The target is the SH3b domain of bacteriocin BCN5 from Clostridium perfringens.

Target sequence: EATGEVINVQSFLNVREGAGLYTNSIGQLRQGNKVNIVAKNGDWYKIKYGSEYGYVNSGYIIILK

Starting binder: SEERKRRRARLLEEFAEFLAARGFSEPEIIRIVEQTDYLELLRFARFIRRKYAGSASKAELQEALKAPLPPKTAEDEADEQ

Folding the sequences together gives this model.
Amino acid sequence: EATGEVINVQSFLNVREGAGLYTNSIGQLRQGNKVNIVAKNGDWYKIKYGSEYGYVNSGYIIILK
Amino acid sequence: SEERKRRRARLLEEFAEFLAARGFSEPEIIRIVEQTDYLELLRFARFIRRKYAGSASKAELQEALKAPLPPKTAEDEADEQ
Repeated sequence: EATGEVINVQSFLNVREGAGLYTNSIGQLRQGNKVNIVAKNGDWYKIKYGSEYGYVNSGYIIILK
Repeated sequence: SEERKRRRARLLEEFAEFLAARGFSEPEIIRIVEQTDYLELLRFARFIRRKYAGSASKAELQEALKAPLPPKTAEDEADEQ
């Protein structure tokens, strides 16, 4: 659906199993990493993550054009 | 496991509430939770619960967040299997 870039992180950004702050983290992204956004669920973007999907807080993603 | 996921979520939620009670803003708390290694944050939350049990200031917590974690405890190891 869109391409995003991780911004405003010093070390990394957690990739979550669900669209919630307290759900399990299934991975990490670093400043500048690009992601394929397939949906938005509240404050969370659903992204392609390896062979699965994950969720990232939209406040740390900028949409690229 | 589902029980472990629920226990972890509860621990982090309680930790976030503890930080809020000590004057951390919501953006600060979200940054901590989103930008700290998940297992390390869980260990830190358990450490703070043990050591500071309601008496720590914001400044003390900020310094503790910068410090190296103490060695894993039995509770940490049990959670991580």

Every structure and every effect on binding described here was computed, not measured in an experiment.

The first design made two substitutions in the binder, Val33Phe and Leu39Arg. Val33, in helix 2, rested against the target's Leu21 and hydrogen-bonded through its backbone to Asn14 and Arg16, while Leu39, in helix 3, had no lasting contact. The pair was expected to enhance affinity greatly, and this became the best design so far. Phe33 kept valine's contacts and also reached the target's Tyr22, although a few contacts elsewhere faded. Arg39 stayed off the interface, so better coverage of the Leu21 and Tyr22 patch is a plausible explanation, but neither substitution was tried alone.

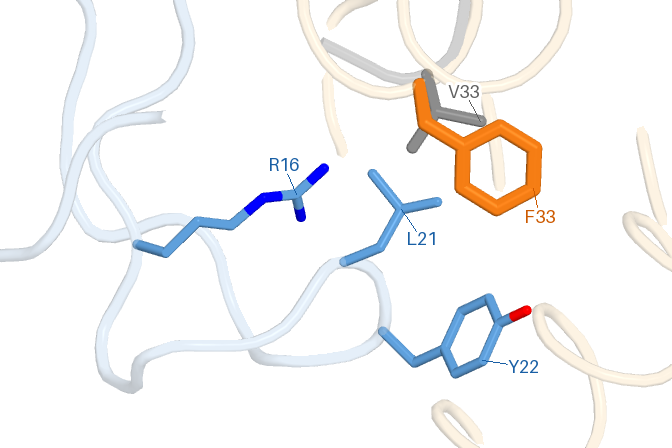
Val33Phe beside the target's Arg16, Leu21 and Tyr22, with the old side chain in gray, the new one in orange and target residues in blue. These views use one predicted model apiece and draw its polar contacts as dashes; the discussion ignores those that don't recur across predictions.

Next came Ala9Ile in helix 1 and Ile30Phe in helix 2. Ala9 had only grazed the target's Tyr22, and Ile30 had brushed its Leu21, Asn57 and Tyr60. The design was predicted to bind far more weakly and was dropped. It could not be placed reliably on the target, so crowding by the larger side chains is only a guess.

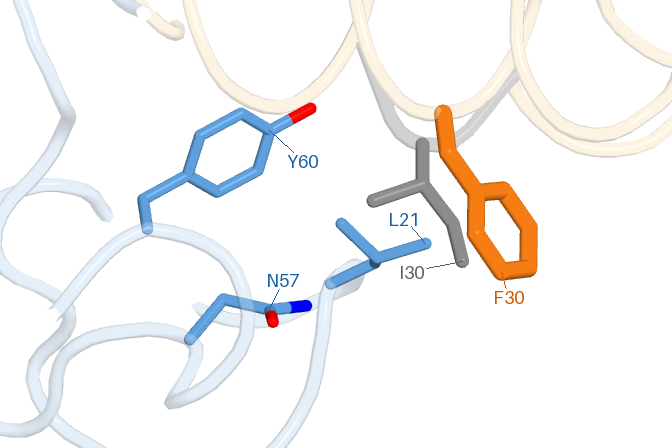
Ile30Phe with the target's Leu21, Asn57 and Tyr60.

Ala9Ile was then paired with Glu13Tyr, which replaced another helix 1 residue lying against the target's Tyr22. This combination was predicted to be strongly deleterious. Ile9 packed against the target's Tyr22 and Thr23, and Tyr13 also met Tyr22, but the binder's Leu12 lost its hold on that ring. The added bulk may have disturbed how the helix sat.

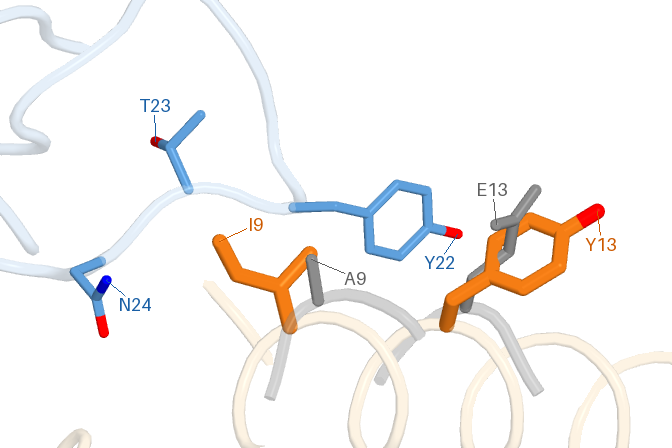
Ala9Ile and Glu13Tyr near the target's Tyr22, Thr23 and Asn24.

Another design combined Gln35Gly and Tyr38His. Gln35, at the end of helix 2, had touched the target's Val9 and hydrogen-bonded to the backbone of Asn8 and Gln10. Tyr38, in helix 3, had leaned on the target's Asn24 and Ser25. The substitutions were expected to reduce affinity sharply, and no dependable model of the complex emerged. Glycine removes the side chain and tends to loosen helices, either of which could have contributed.

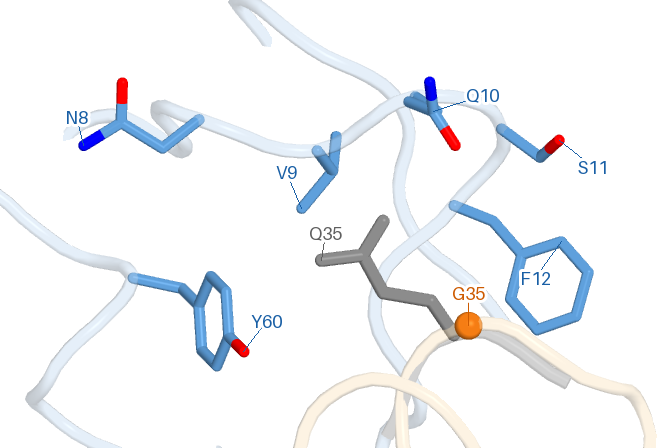
Gln35Gly with the target's Asn8, Val9, Gln10 and neighboring residues.

Leu12Asp and Tyr38Thr replaced the leucine against the target's Tyr22 and the tyrosine against its Asn24 and Ser25. Much weaker binding was predicted. Asp12 still lay on Tyr22, but Thr38 hardly reached the target, and the binder's Glu34 lost contact with Asn57 and Tyr60. Pressing a charged carboxylate against an aromatic ring, away from water, may have been costly.

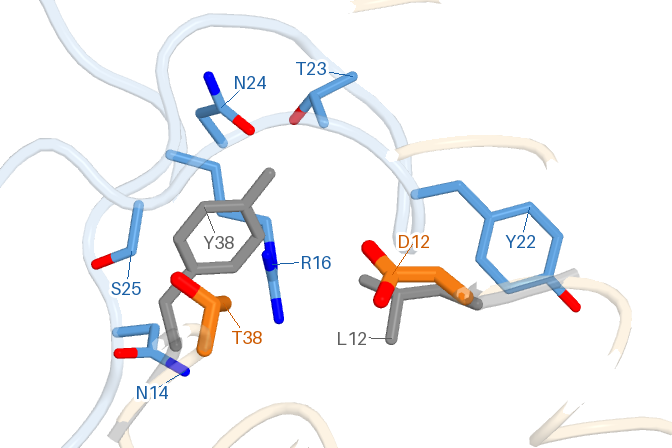
Leu12Asp and Tyr38Thr with target residues including Arg16, Tyr22, Asn24 and Ser25.

Tyr38Thr appeared again with Thr36Glu, at a loop position whose backbone hydrogen-bonded to the target's Asn14. This pair was predicted to be neutral and was not kept. Glu36 preserved the backbone bond, which needs no particular side chain, and Thr38 hydrogen-bonded to the target's Arg16. Since threonine was tolerated here, Leu12Asp looks the likelier cause of the previous loss.

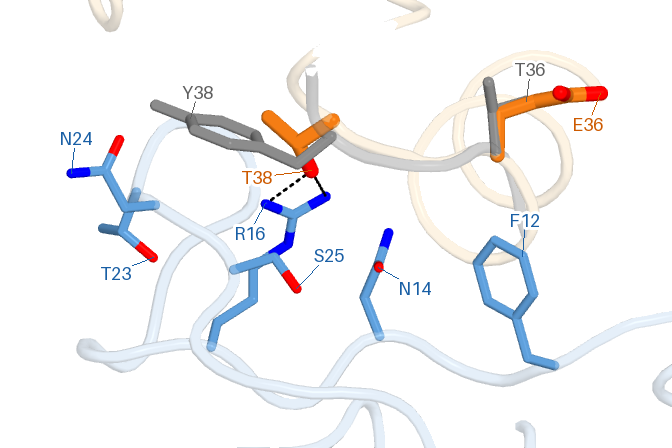
Thr36Glu and Tyr38Thr near the target's Asn14, Arg16, Asn24 and Ser25.

Phe44Arg in helix 3 and Ala53Pro in a loop changed two residues with no persistent target contact. The design was predicted to bind more tightly and became the best design so far. Neither new residue engaged the target, and the binder's Glu34 lost its packing against Asn57 and Tyr60, so the contacts do not explain the gain. An effect on the binder's own fold is possible.

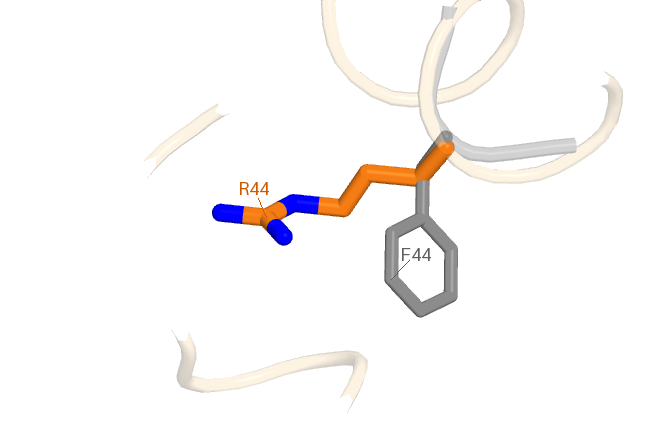
Phe44Arg, with no target residue close enough to be drawn.

On that background came Glu34Asp and Gln35Glu. Glu34, in helix 2, had formed a salt bridge with the target's Arg16, backbone hydrogen bonds with Asn14, and packing contacts with Leu21 and Trp44. Gln35 had held the target's backbone at Asn8 and Gln10. The result was predicted to be highly deleterious. Asp34 kept the salt bridge but traded Leu21 and Trp44 for Leu13, Asn57 and Tyr60, while Glu35 lost Asn8 and gained Tyr60. Aspartate's shorter reach, or a second negative charge beside it, may have outweighed the new contacts.

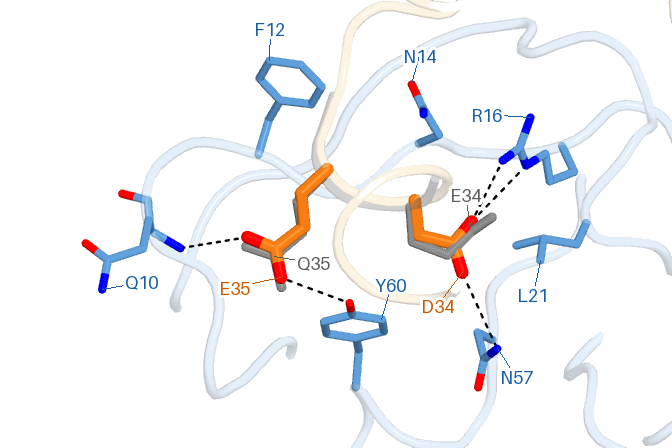
Glu34Asp and Gln35Glu among the target's Gln10, Asn14, Arg16, Leu21, Asn57 and Tyr60.

The following design carried Lys5Arg and Asp37Ser. Lys5, in helix 1, had made a salt bridge to the target's Glu17, and the loop residue Asp37 had hydrogen-bonded to its Gln28. The pair was expected to reduce affinity. Arg5 maintained the bridge, whereas Ser37 only skimmed Phe12, Asn14 and Gln28, which points tentatively to the missing hydrogen bond.

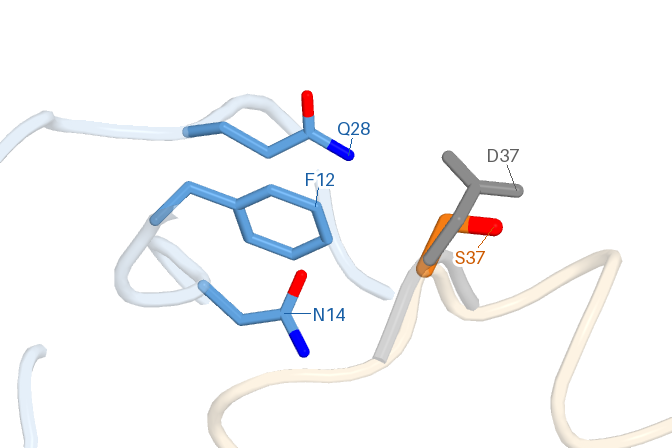
Asp37Ser with the target's Phe12, Asn14 and Gln28.

Glu34Gln and Gln35Thr altered the residues that bridged to the target's Arg16 and bonded to its Asn8 and Gln10. Predicted affinity was about the same, and the best design so far stood. Gln34 hydrogen-bonded to Arg16 and retained Asn14 and Trp44, while Thr35 kept only the Val9 contact. Length may therefore matter more than charge at position 34, though new packing by the binder's Lys5, Ala9 and Ile30 could have masked a cost.

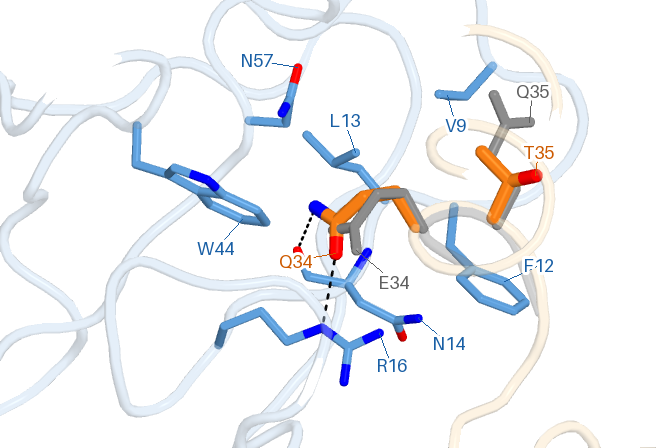
Glu34Gln and Gln35Thr with target residues including Val9, Asn14, Arg16 and Trp44.

Lys5Ser and Glu34Arg replaced the salt-bridge partners of the target's Glu17 and Arg16, respectively. This binder was predicted to bind much more weakly, and its position on the target was uncertain. A likely problem was putting a positive charge where the binder faced Arg16, although the loss of lysine cannot be separated from it.

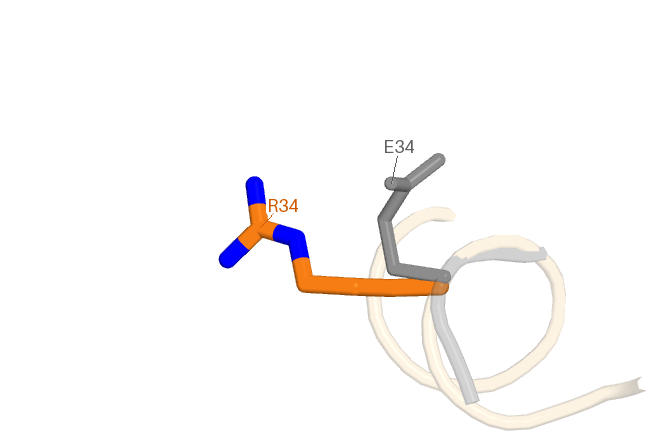
Glu34Arg, with the earlier binder laid onto the new pose and no target residue near enough to draw.

Lys5His came with Tyr38Ser, changing the residues that met the target's Glu17 and its Asn24 and Ser25. The effect was predicted to be slightly deleterious. His5 gave up the salt bridge and, along with the binder's Arg8, hydrogen-bonded to Asn24, while Ser38 made only glancing contact. The new bonds may have partly offset what was lost.

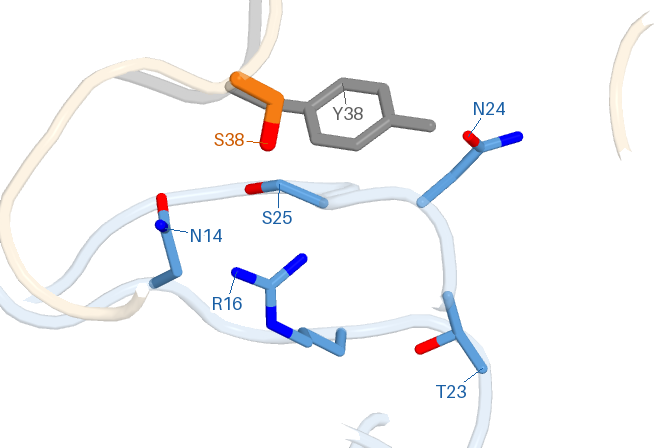
Tyr38Ser beside the target's Asn14, Arg16, Thr23, Asn24 and Ser25.

In the next design, Gln35His replaced the glutamine lying along the target's Asn8 to Gln10, and Tyr38Thr replaced the ring on its Asn24 and Ser25. Together they were expected to reduce affinity. His35 stayed on Val9 but bonded to Tyr60 and the Phe12 backbone, and Thr38 bonded to Arg16 and Ser25. The binder also lost the Lys5 salt bridge and a bond from Glu34 to the target's Asn14. Threonine had been tolerated earlier, so the histidine ring may have shifted the fit.

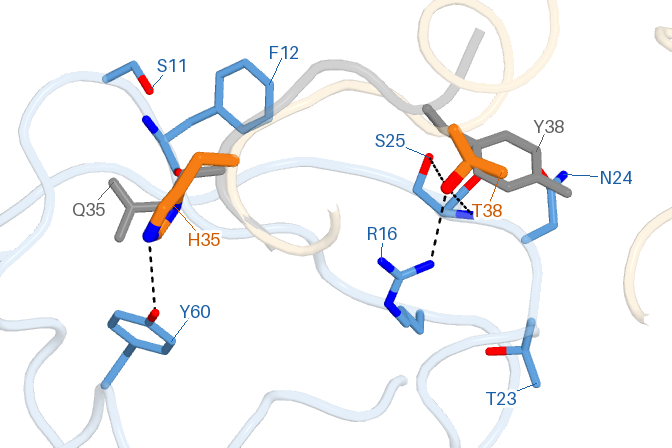
Gln35His and Tyr38Thr near the target's Phe12, Arg16, Asn24, Ser25 and Tyr60.

Gln35Asn and Asp37Ser shortened two side chains, one bonded to the target's Asn8 and Gln10, the other to its Gln28. A large drop in affinity was predicted. Asn35 bonded to the Phe12 backbone instead and left Val9, and Ser37 again lost the Gln28 bond. The drop exceeded that of the earlier Asp37Ser design, suggesting that asparagine was too short to stand in for glutamine.

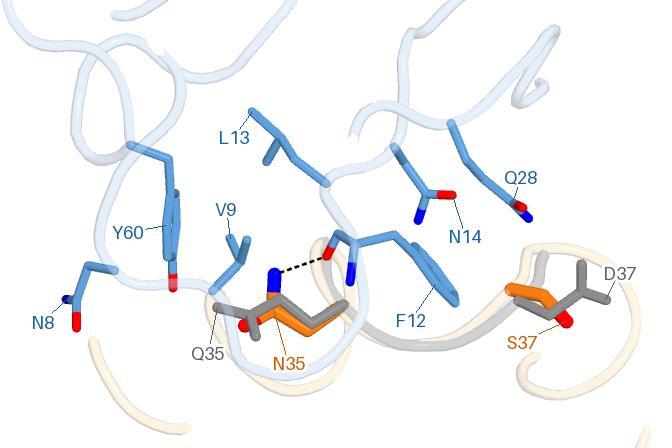
Gln35Asn and Asp37Ser with target residues including Asn8, Val9, Phe12 and Gln28.

Tyr38Gln and Ile48Leu both lay in helix 3, where Tyr38 rested on the target's Asn24 and Ser25 and Ile48 made no regular contact. The pair was predicted to be slightly beneficial and was carried forward in the best design so far. Gln38 kept the packing and added hydrogen bonds to the target's Arg16, Asn24 and Ser25 backbone, while Leu48 remained off the interface. An amide, which both donates and accepts hydrogen bonds, plausibly suits this polar patch, though Leu48 may have helped indirectly.

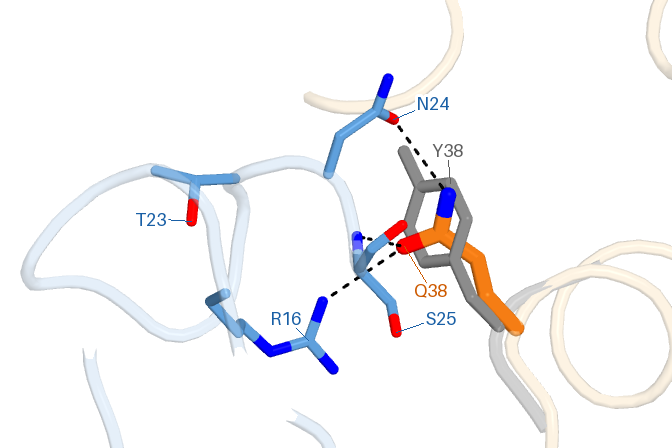
Tyr38Gln with the target's Arg16, Thr23, Asn24 and Ser25.

Lys5Tyr and Ala16Val followed in helix 1, where Lys5 paired with the target's Glu17 and Ala16 touched its Tyr22. They were predicted to be neutral and were not retained. Tyr5 moved onto Asn24, and Val16 stayed on Tyr22. The binder's Ala9 and Phe33 lost that ring and Gln38 lost Arg16, but fresh contacts from Arg31 to the target's Asn8 and Tyr60, and from Gln38 to its Thr23, may have compensated.

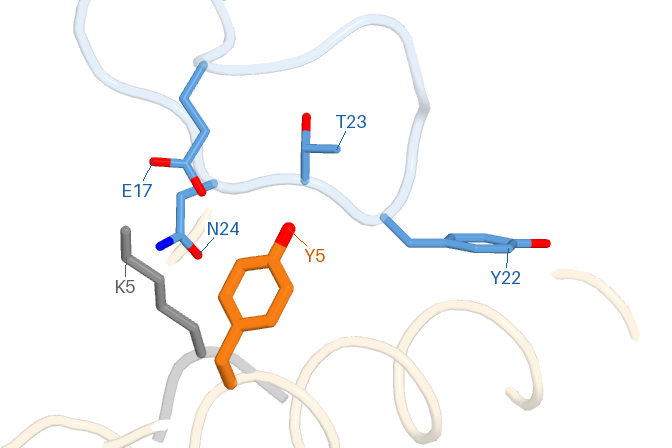
Lys5Tyr near the target's Glu17, Tyr22, Thr23 and Asn24.

Gln38His and Arg39Lys changed the glutamine bonded to the target's Arg16, Asn24 and Ser25, plus its neighbor outside the interface. Affinity was expected to remain much the same, so neither was adopted. His38 reproduced glutamine's contacts except the Ser25 backbone bond, and Lys39 found no stable partner. Histidine seems to offer similar polar chemistry, which casts suspicion on glycine in the earlier Gln35Gly and Tyr38His design.

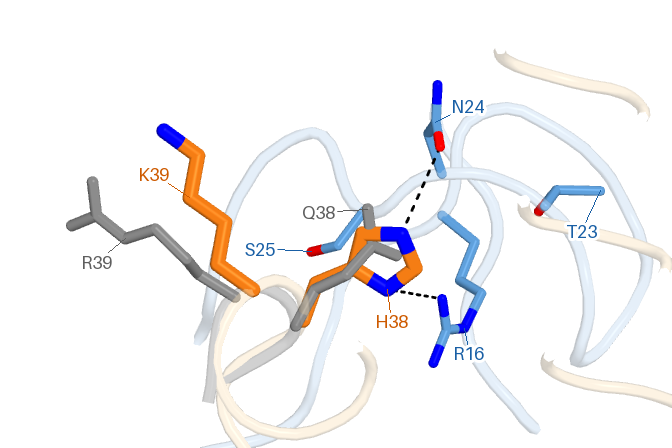
Gln38His and Arg39Lys with the target's Arg16, Thr23, Asn24 and Ser25.

Ile30Phe and Arg31Tyr put two aromatic rings into helix 2, where Ile30 sat against the target's Leu21 and Arg31 just reached its Tyr60. The design was predicted to bind far more weakly. Phe30 touched Leu21 and Asn57, Tyr31 hydrogen-bonded to Gln10, and only the contact from the binder's Ala9 to Tyr22 disappeared. These contacts explain little, but both designs containing Phe30 fared badly.

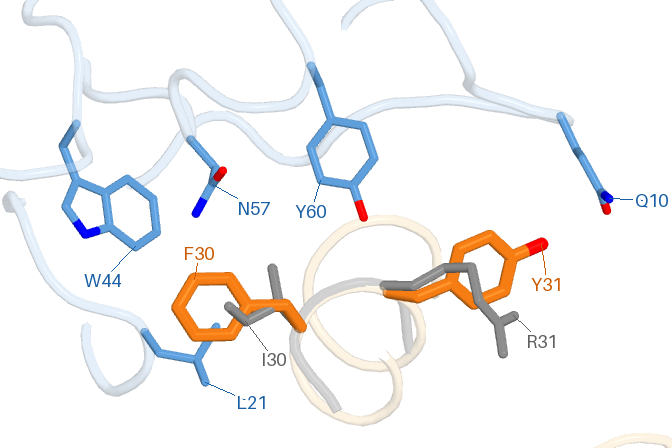
Ile30Phe and Arg31Tyr among the target's Gln10, Leu21, Trp44, Asn57 and Tyr60.

The best design overall carried Val33Phe, Tyr38Gln, Leu39Arg, Phe44Arg, Ile48Leu and Ala53Pro. It was predicted to bind far more tightly than the starting binder, with a confidently modelled interface.

Final binder: SEERKRRRARLLEEFAEFLAARGFSEPEIIRIFEQTDQRELLRRARFLRRKYPGSASKAELQEALKAPLPPKTAEDEADEQ

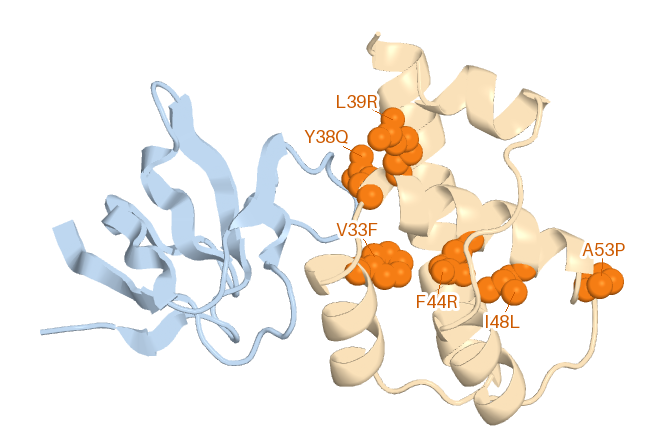
The final complex, with the target in pale blue, the binder in pale orange and side chains that differ from the start as orange spheres.

The predictions favor a binder that covers the target's Leu21 and Tyr22 without crowding them, using Phe33 and Ile30 from helix 2 and Ala9, Leu12, Glu13 and Ala16 from helix 1. Beside that patch, the backbone of binder positions 33, 34 and 36 holds the target's Asn14. Position 34 appears to need the reach of glutamate or glutamine to meet both Arg16 and Trp44. Glutamine at 35 suits the target's Asn8 to Gln10 loop, with threonine tolerated alongside Gln34. Aspartate is favored at 37 to bond with the target's Gln28, and glutamine or histidine at 38 to bond with its Arg16 and Asn24. The Lys5 salt bridge looks replaceable, and positions away from the interface can matter too.

The predictions argue against aspartate at binder position 12, isoleucine at 9, phenylalanine at 30, aspartate or arginine at 34, serine at 37, and glycine, asparagine, glutamate or histidine at 35. Because substitutions always came in pairs, each of these preferences remains an inference.